# Shaping a minibinder against a CHY-type domain-containing protein

Target sequence: MTSPELPAGERPAADRPAAGRPSVTVFGATVDDQTRCVHYRGPLDVVAIRFYCCGEFYPCFRCHADAADHALSVWPRELFDAHALLCGVCRSTLSIAEYQSSDACPSCGTAFNPGCSLHYPLYFGD

Starting binder sequence: QIYGVSKAPFEMVVRIYIYFLRLSRTEARRRLEEIARDGVNDEEFVRRALDNFDGSPEQREMFKEIVEYPQ

In silico complex, binder last:
Amino acid sequence: MTSPELPAGERPAADRPAAGRPSVTVFGATVDDQTRCVHYRGPLDVVAIRFYCCGEFYPCFRCHADAADHALSVWPRELFDAHALLCGVCRSTLSIAEYQSSDACPSCGTAFNPGCSLHYPLYFGD
Amino acid sequence: QIYGVSKAPFEMVVRIYIYFLRLSRTEARRRLEEIARDGVNDEEFVRRALDNFDGSPEQREMFKEIVEYPQ
Repeated sequence: MTSPELPAGERPAADRPAAGRPSVTVFGATVDDQTRCVHYRGPLDVVAIRFYCCGEFYPCFRCHADAADHALSVWPRELFDAHALLCGVCRSTLSIAEYQSSDACPSCGTAFNPGCSLHYPLYFGD
Repeated sequence: QIYGVSKAPFEMVVRIYIYFLRLSRTEARRRLEEIARDGVNDEEFVRRALDNFDGSPEQREMFKEIVEYPQ
């Protein structure tokens, strides 16, 4: 019988999606599966942001603002361990703290657009 | 739209005002709705919001960079 140690993933039905990363739905005007959108189509525009106000992932501030029927709010600093970023290349998530400490995905190493740091105040509080 | 200003630039500048000027959301919106109410387009809205921005010169430069680098 499986202990909680990890190789015993033979639970009925539950572990089958392990082949792919769980699907994270990205809302907004996306143009590919790497989270590029109609606003930003560059090779490094591969990050989607989970907005604090609604909990949904969008490719950029503009996509969220165009869709939102609610007031914007930002992630409070005490929640920077939350996984509010999605890497569009490998589809893993990362925390706000990880995102702010590097311009690359900690899981797959792909580069993110370094200009994104200018926009941290749009998503993250002090 | 807010008085003819698109939601994205309006909400972006609201956030900039809150962040740099330490305003409540209500006060930031009040100031920026006064500008939008004058029937301005998006470009003129951003320009007037920058003109009325009473932050430091460094903060004014960051304001410009944030609005010009939309990602």

The target was a CHY-type domain-containing protein, and the binder a helical miniprotein. At the outset, binder helix 1 ran from target Phe61 and Arg62 past Pro121 and Leu122 toward Asp126, while helix 4 and the tail lay against target Leu118, His119 and Tyr40. All structures and effects here come from computational prediction of the interface, not from measurement. Each trial was compared with the parent sequence, meaning the best design up to that point.

## Helices 1 and 4

The first trial combined Arg25Leu, Met62Arg and Glu65Lys, and was predicted to be beneficial. Leu25 gave up the arginine's faint contact with target Ala71 and Leu72, the binder's new Arg62 grazed target Pro121, and Lys65 lay against target Leu118 as the glutamate had. Binder Gln71 gained a backbone hydrogen bond to target Tyr123, while Ile66 lost one to target His119. No single mutation could be credited, and all three were carried forward.

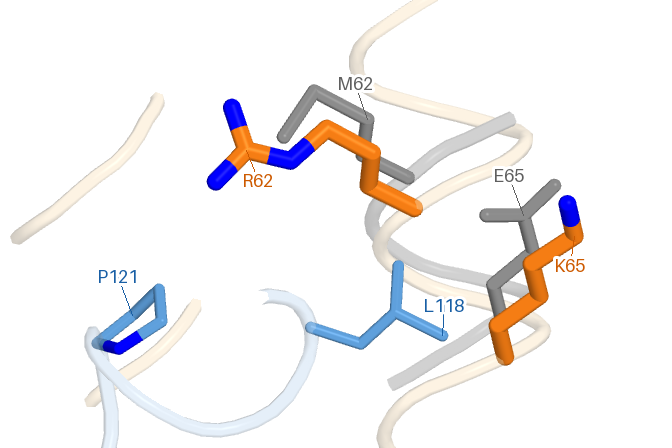
Glu65Lys and Met62Arg near target Leu118 and Pro121, with old side chains in gray, new ones in orange and target residues in blue. Dashes in these pictures mark polar contacts in a single prediction; the description keeps to bonds found in a majority of the models.

Ala8Glu, Glu11Asp and Arg15Lys, all on helix 1, together ranked worse. Glu8 formed a salt bridge with target Arg62, but the shorter Asp11 left target Phe61 for Leu72. Lys15 hydrogen-bonded to the backbone of target Leu122, whereas the arginine had bonded to that of Pro121. The longer original side chains at 11 and 15 may have fitted this surface better, though neither was tested alone.

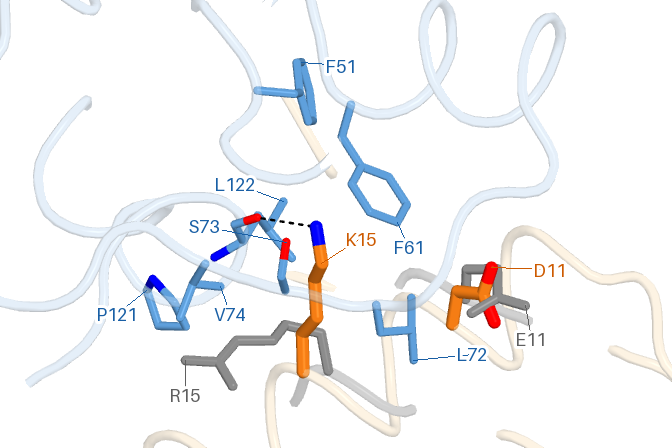
Arg15Lys and Glu11Asp with target Phe61, Leu72, Val74, Pro121 and Leu122.

With Ile66Val in helix 4, the modelled interaction got weaker. Valine kept the contact with target Leu122, added Leu118 and restored the backbone bond to His119. However, binder Pro70 and Gln71 lost backbone hydrogen bonds to target Tyr40 and Tyr123, respectively. Removing a methyl group may have settled the helix at the tail's expense.

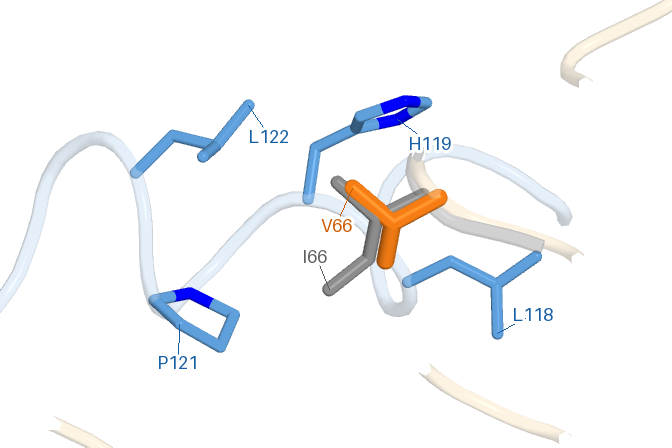
Ile66Val beside target Leu118, His119, Pro121 and Leu122.

## Around the rim

Pro9Asp with Thr26Glu came out ahead in the prediction. The proline had made no lasting target contact, whereas Asp9 formed a salt bridge with target Arg62. Position 26 in helix 2 stayed clear of the target, and the binder's Gln71 backbone bond to target Tyr123 was lost. The new charge pair was the likelier source of the gain, but it was not isolated. Both mutations joined the parent sequence.

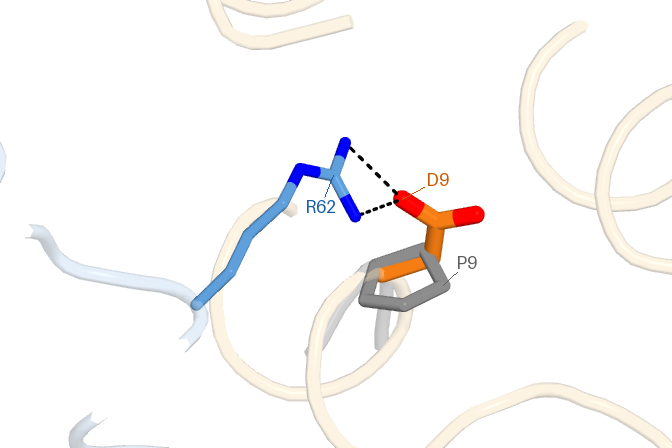
Pro9Asp beside target Arg62.

Leu25Gln was predicted to be neutral and was not kept. Leucine had made no persistent contact, and glutamine only brushed target Ala71 and Leu72, suggesting that this helix 2 position was too peripheral for polarity to matter much.

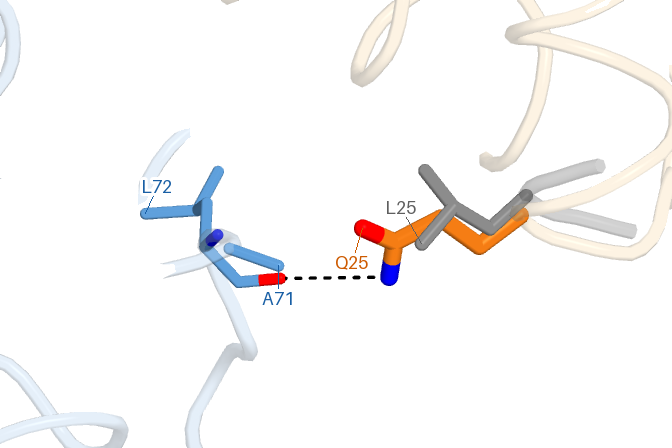
Leu25Gln near target Ala71 and Leu72.

Glu68Ala in helix 4 ranked about level with the parent sequence, which stood. Neither side chain engaged the target, and a new contact between binder Met12 and target Arg62 brought no evident benefit.

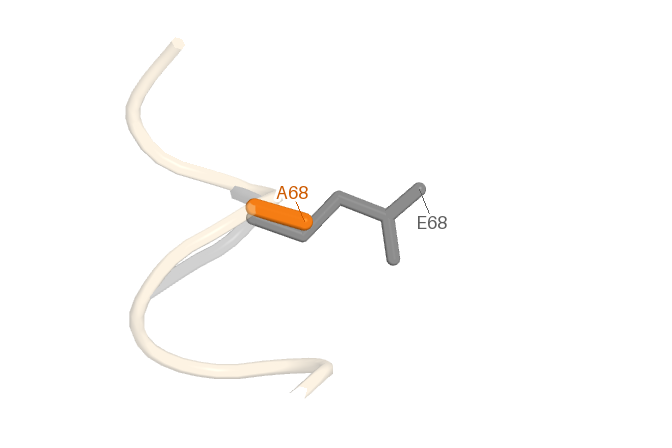
Glu68Ala, with no target residue close enough to be drawn.

## The surface around target Leu122

Met12Tyr with Arg22Lys made a far poorer predicted binder. Tyr12 still lay against target Phe61 and Leu122, and Lys22, in the loop after helix 1, kept the salt bridge to target Asp126. The losses came elsewhere: binder Ile66 left target Leu122, and Tyr69 lost its packing with target His119 and its hydrogen bond to Asn113. A rigid ring replacing flexible methionine may have displaced these neighbours, although the lysine could also have contributed.

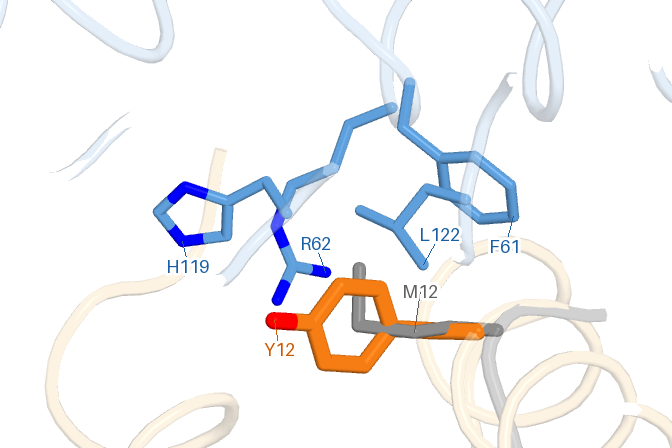
Met12Tyr among target Phe61, Arg62, His119 and Leu122.

The modelled interaction got stronger with Ile16Leu in helix 1. Isoleucine had not held a target contact, but leucine reached Leu122. Moving the branch one carbon outward probably improved the hydrophobic fit, enough to outweigh the loss of binder Tyr69's hydrogen bond to target Asn113. Leu16 was carried forward.

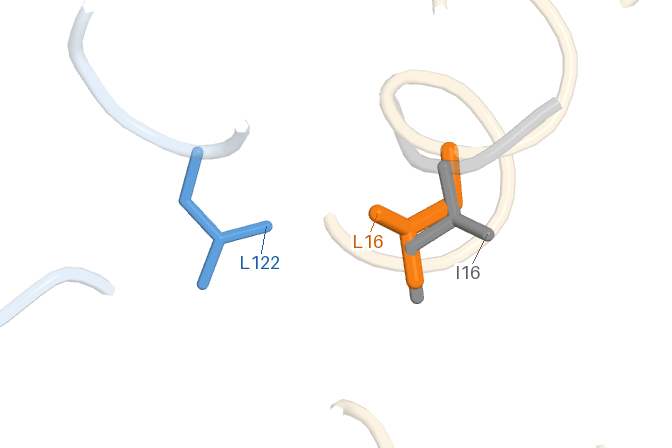
Ile16Leu next to target Leu122.

Ala8Leu with Tyr19Leu was predicted to be strongly deleterious. In the parent sequence, Ala8 sat against target Arg62, and Tyr19 covered target Pro121 and Asp126. The mutant could not be placed reliably on the target, so there were no new contacts to explain the result.

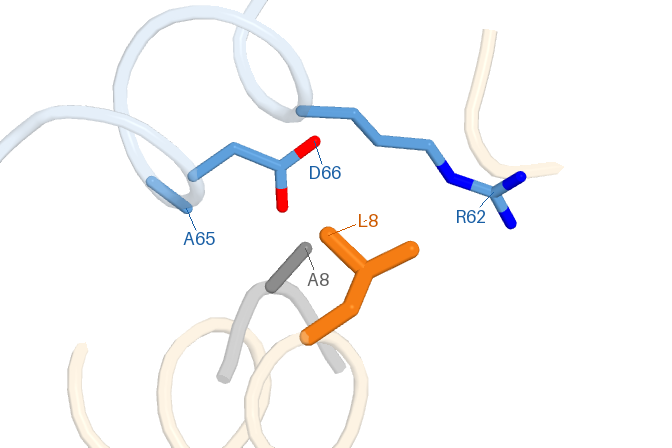
Ala8Leu with target Arg62, Ala65 and Asp66.

Glu68Ala, tried again with Leu16 present, was neutral in the prediction and was left out. Position 68 again made no target contact, and binder Lys7 lost its hydrogen bond to the target Ala65 backbone without apparent cost.

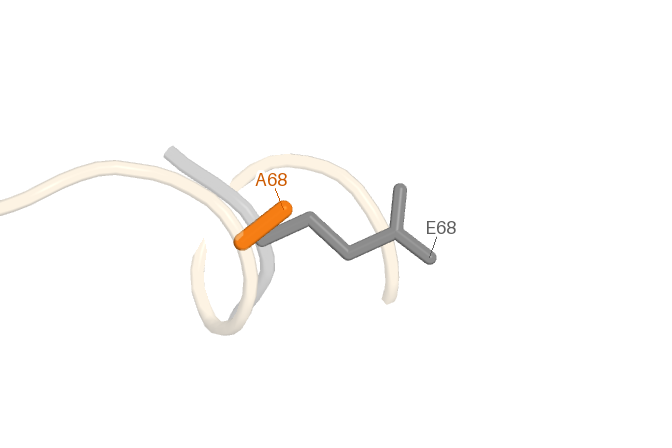
Glu68Ala, without any target residue near enough to show.

Leu16Tyr, Arg22Ser and Lys65Gln together fell far behind in the prediction. Tyr16 kept target Leu122, added Pro121 and hydrogen-bonded to the Leu118 backbone. But Ser22 lost the salt bridge to target Asp126, Gln65 lost target Leu118, and the binder shifted, with Ile66 coming off target Leu122. Crowding by the ring and removal of the positive charges were both plausible causes.

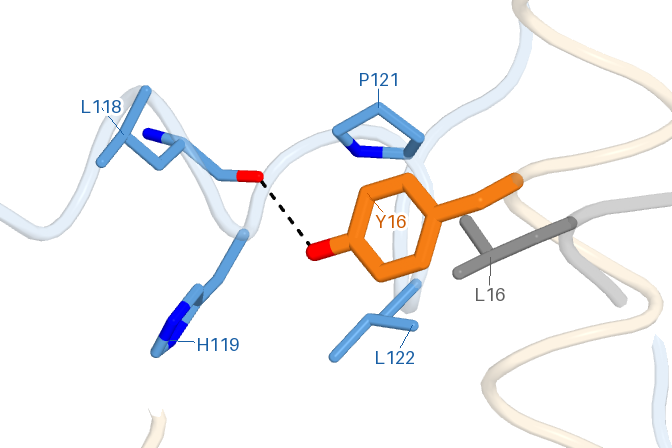
Leu16Tyr with target Leu118, His119, Pro121 and Leu122.

## The end of helix 1 and the tail

Tyr19Pro with Tyr69Asp ranked far worse. Pro19 lost target Pro121 and scarcely reached Asp126, while Asp69 in the tail exchanged a backbone hydrogen bond to target His119 for a glancing contact. Binder Met12 also left target Leu122. Besides lacking the aromatic surface, proline cannot donate a backbone hydrogen bond and may have distorted helix 1.

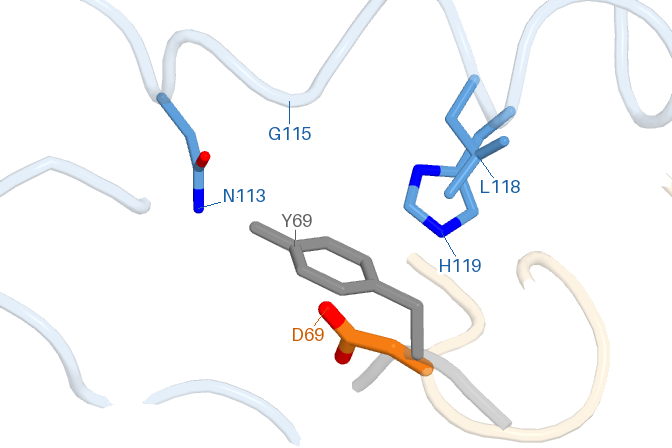
Tyr69Asp near target Asn113, Gly115, Leu118 and His119.

Tyr19Val alone gave a much poorer predicted binder. Valine still touched target Pro121 but no longer Asp126. Binder Arg22 lost its salt bridge to that aspartate, and Tyr69 its backbone bond to target His119. This isolated position 19, and suggested that the long aromatic side chain both covered the proline and steadied the neighbouring charge pair.

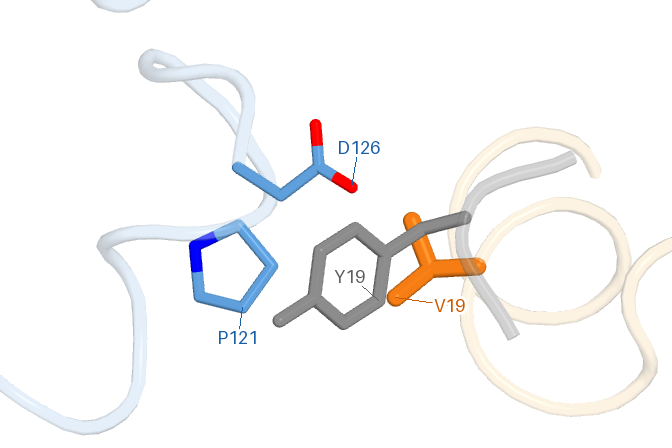
Tyr19Val with target Pro121 and Asp126.

Met12Val with Arg22Asp weakened the modelled interaction greatly. The short valine kept target Phe61 but no longer spanned to Leu122. Asp22 lost the salt bridge and would be expected to repel target Asp126. Either change could have accounted for the drop.

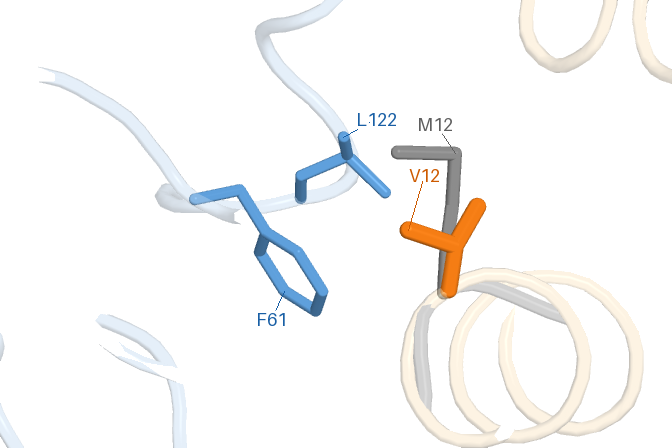
Met12Val with target Phe61 and Leu122.

Gln71Met, at the binder's C-terminus, left the ranking essentially unchanged and was not adopted. Glutamine had hydrogen-bonded to target Tyr40 and Tyr123 and lain against His119. Methionine kept His119, added Asn113 and Cys116, and made backbone bonds with Phe61 and Tyr123. The terminus seemed able to trade one arrangement for another.

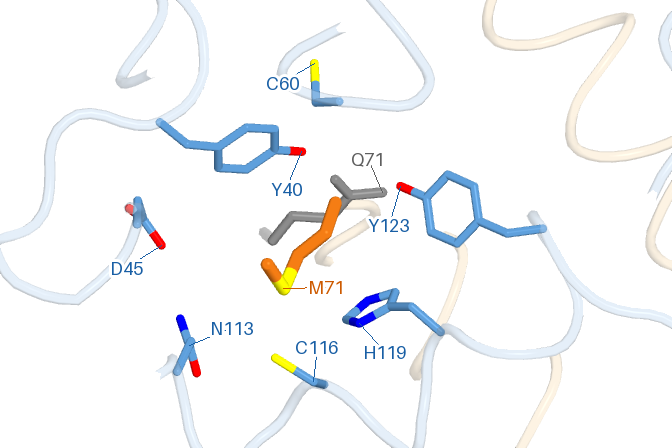
Gln71Met among target Tyr40, Asp45, Cys60, Asn113, Cys116, His119 and Tyr123.

Tyr19Met with Pro57Arg came out far behind in the prediction. Like valine, methionine retained target Pro121 but lost Asp126, and binder Leu16 also came away from target Leu122. Position 57 in helix 4 touched the target with neither side chain, so the missing tyrosine was the likelier cause, though an effect on the fold could not be excluded.

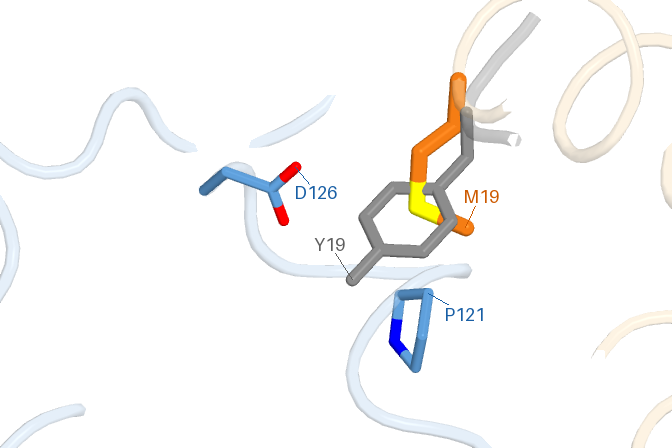
Tyr19Met with target Pro121 and Asp126.

## What the target wants

The best design carried Pro9Asp, Ile16Leu, Arg25Leu, Thr26Glu, Met62Arg and Glu65Lys. It ranked far better than the start, and its interface was predicted with confidence.

Final binder sequence: QIYGVSKADFEMVVRLYIYFLRLSLEEARRRLEEIARDGVNDEEFVRRALDNFDGSPEQRERFKKIVEYPQ

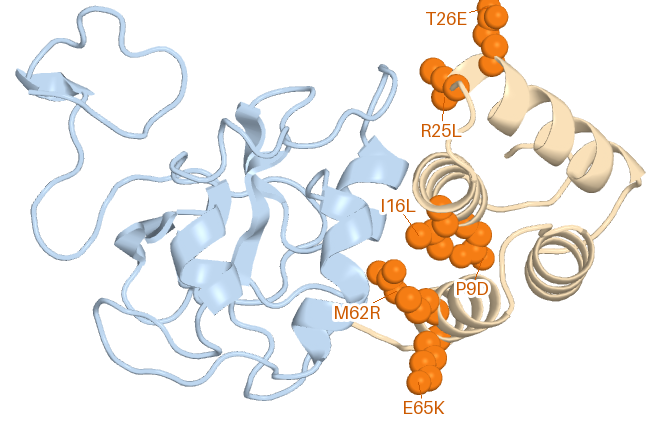
The final complex, with the target pale blue, the binder pale orange and side chains that differ from the start as orange spheres.

The predictions favored aliphatic side chains closely fitted around target Leu122: binder Met12 spanning to target Phe61, leucine over isoleucine at 16, and isoleucine over valine at 66. They also favored tyrosine at 19, across target Pro121 and Asp126, since every design that replaced it ranked far worse.

Around this core, the preferred design paired binder Asp9 with target Arg62 and binder Arg22 with target Asp126. Binder Arg15 bonded to the target Pro121 backbone, Lys65 lay along target Leu118, and Tyr69 held target His119 through a backbone bond. Support for these choices came only from combined mutations. Binder positions 25, 68 and 71 tolerated the single substitutions tried.

On these predictions, the things to avoid were shortening 66, losing the ring at 19 and, less certainly, placing tyrosine at 12 or 16, shortening 12 or removing the positive charge at 22. New contacts at a mutated residue were a poor guide when others were lost across the interface.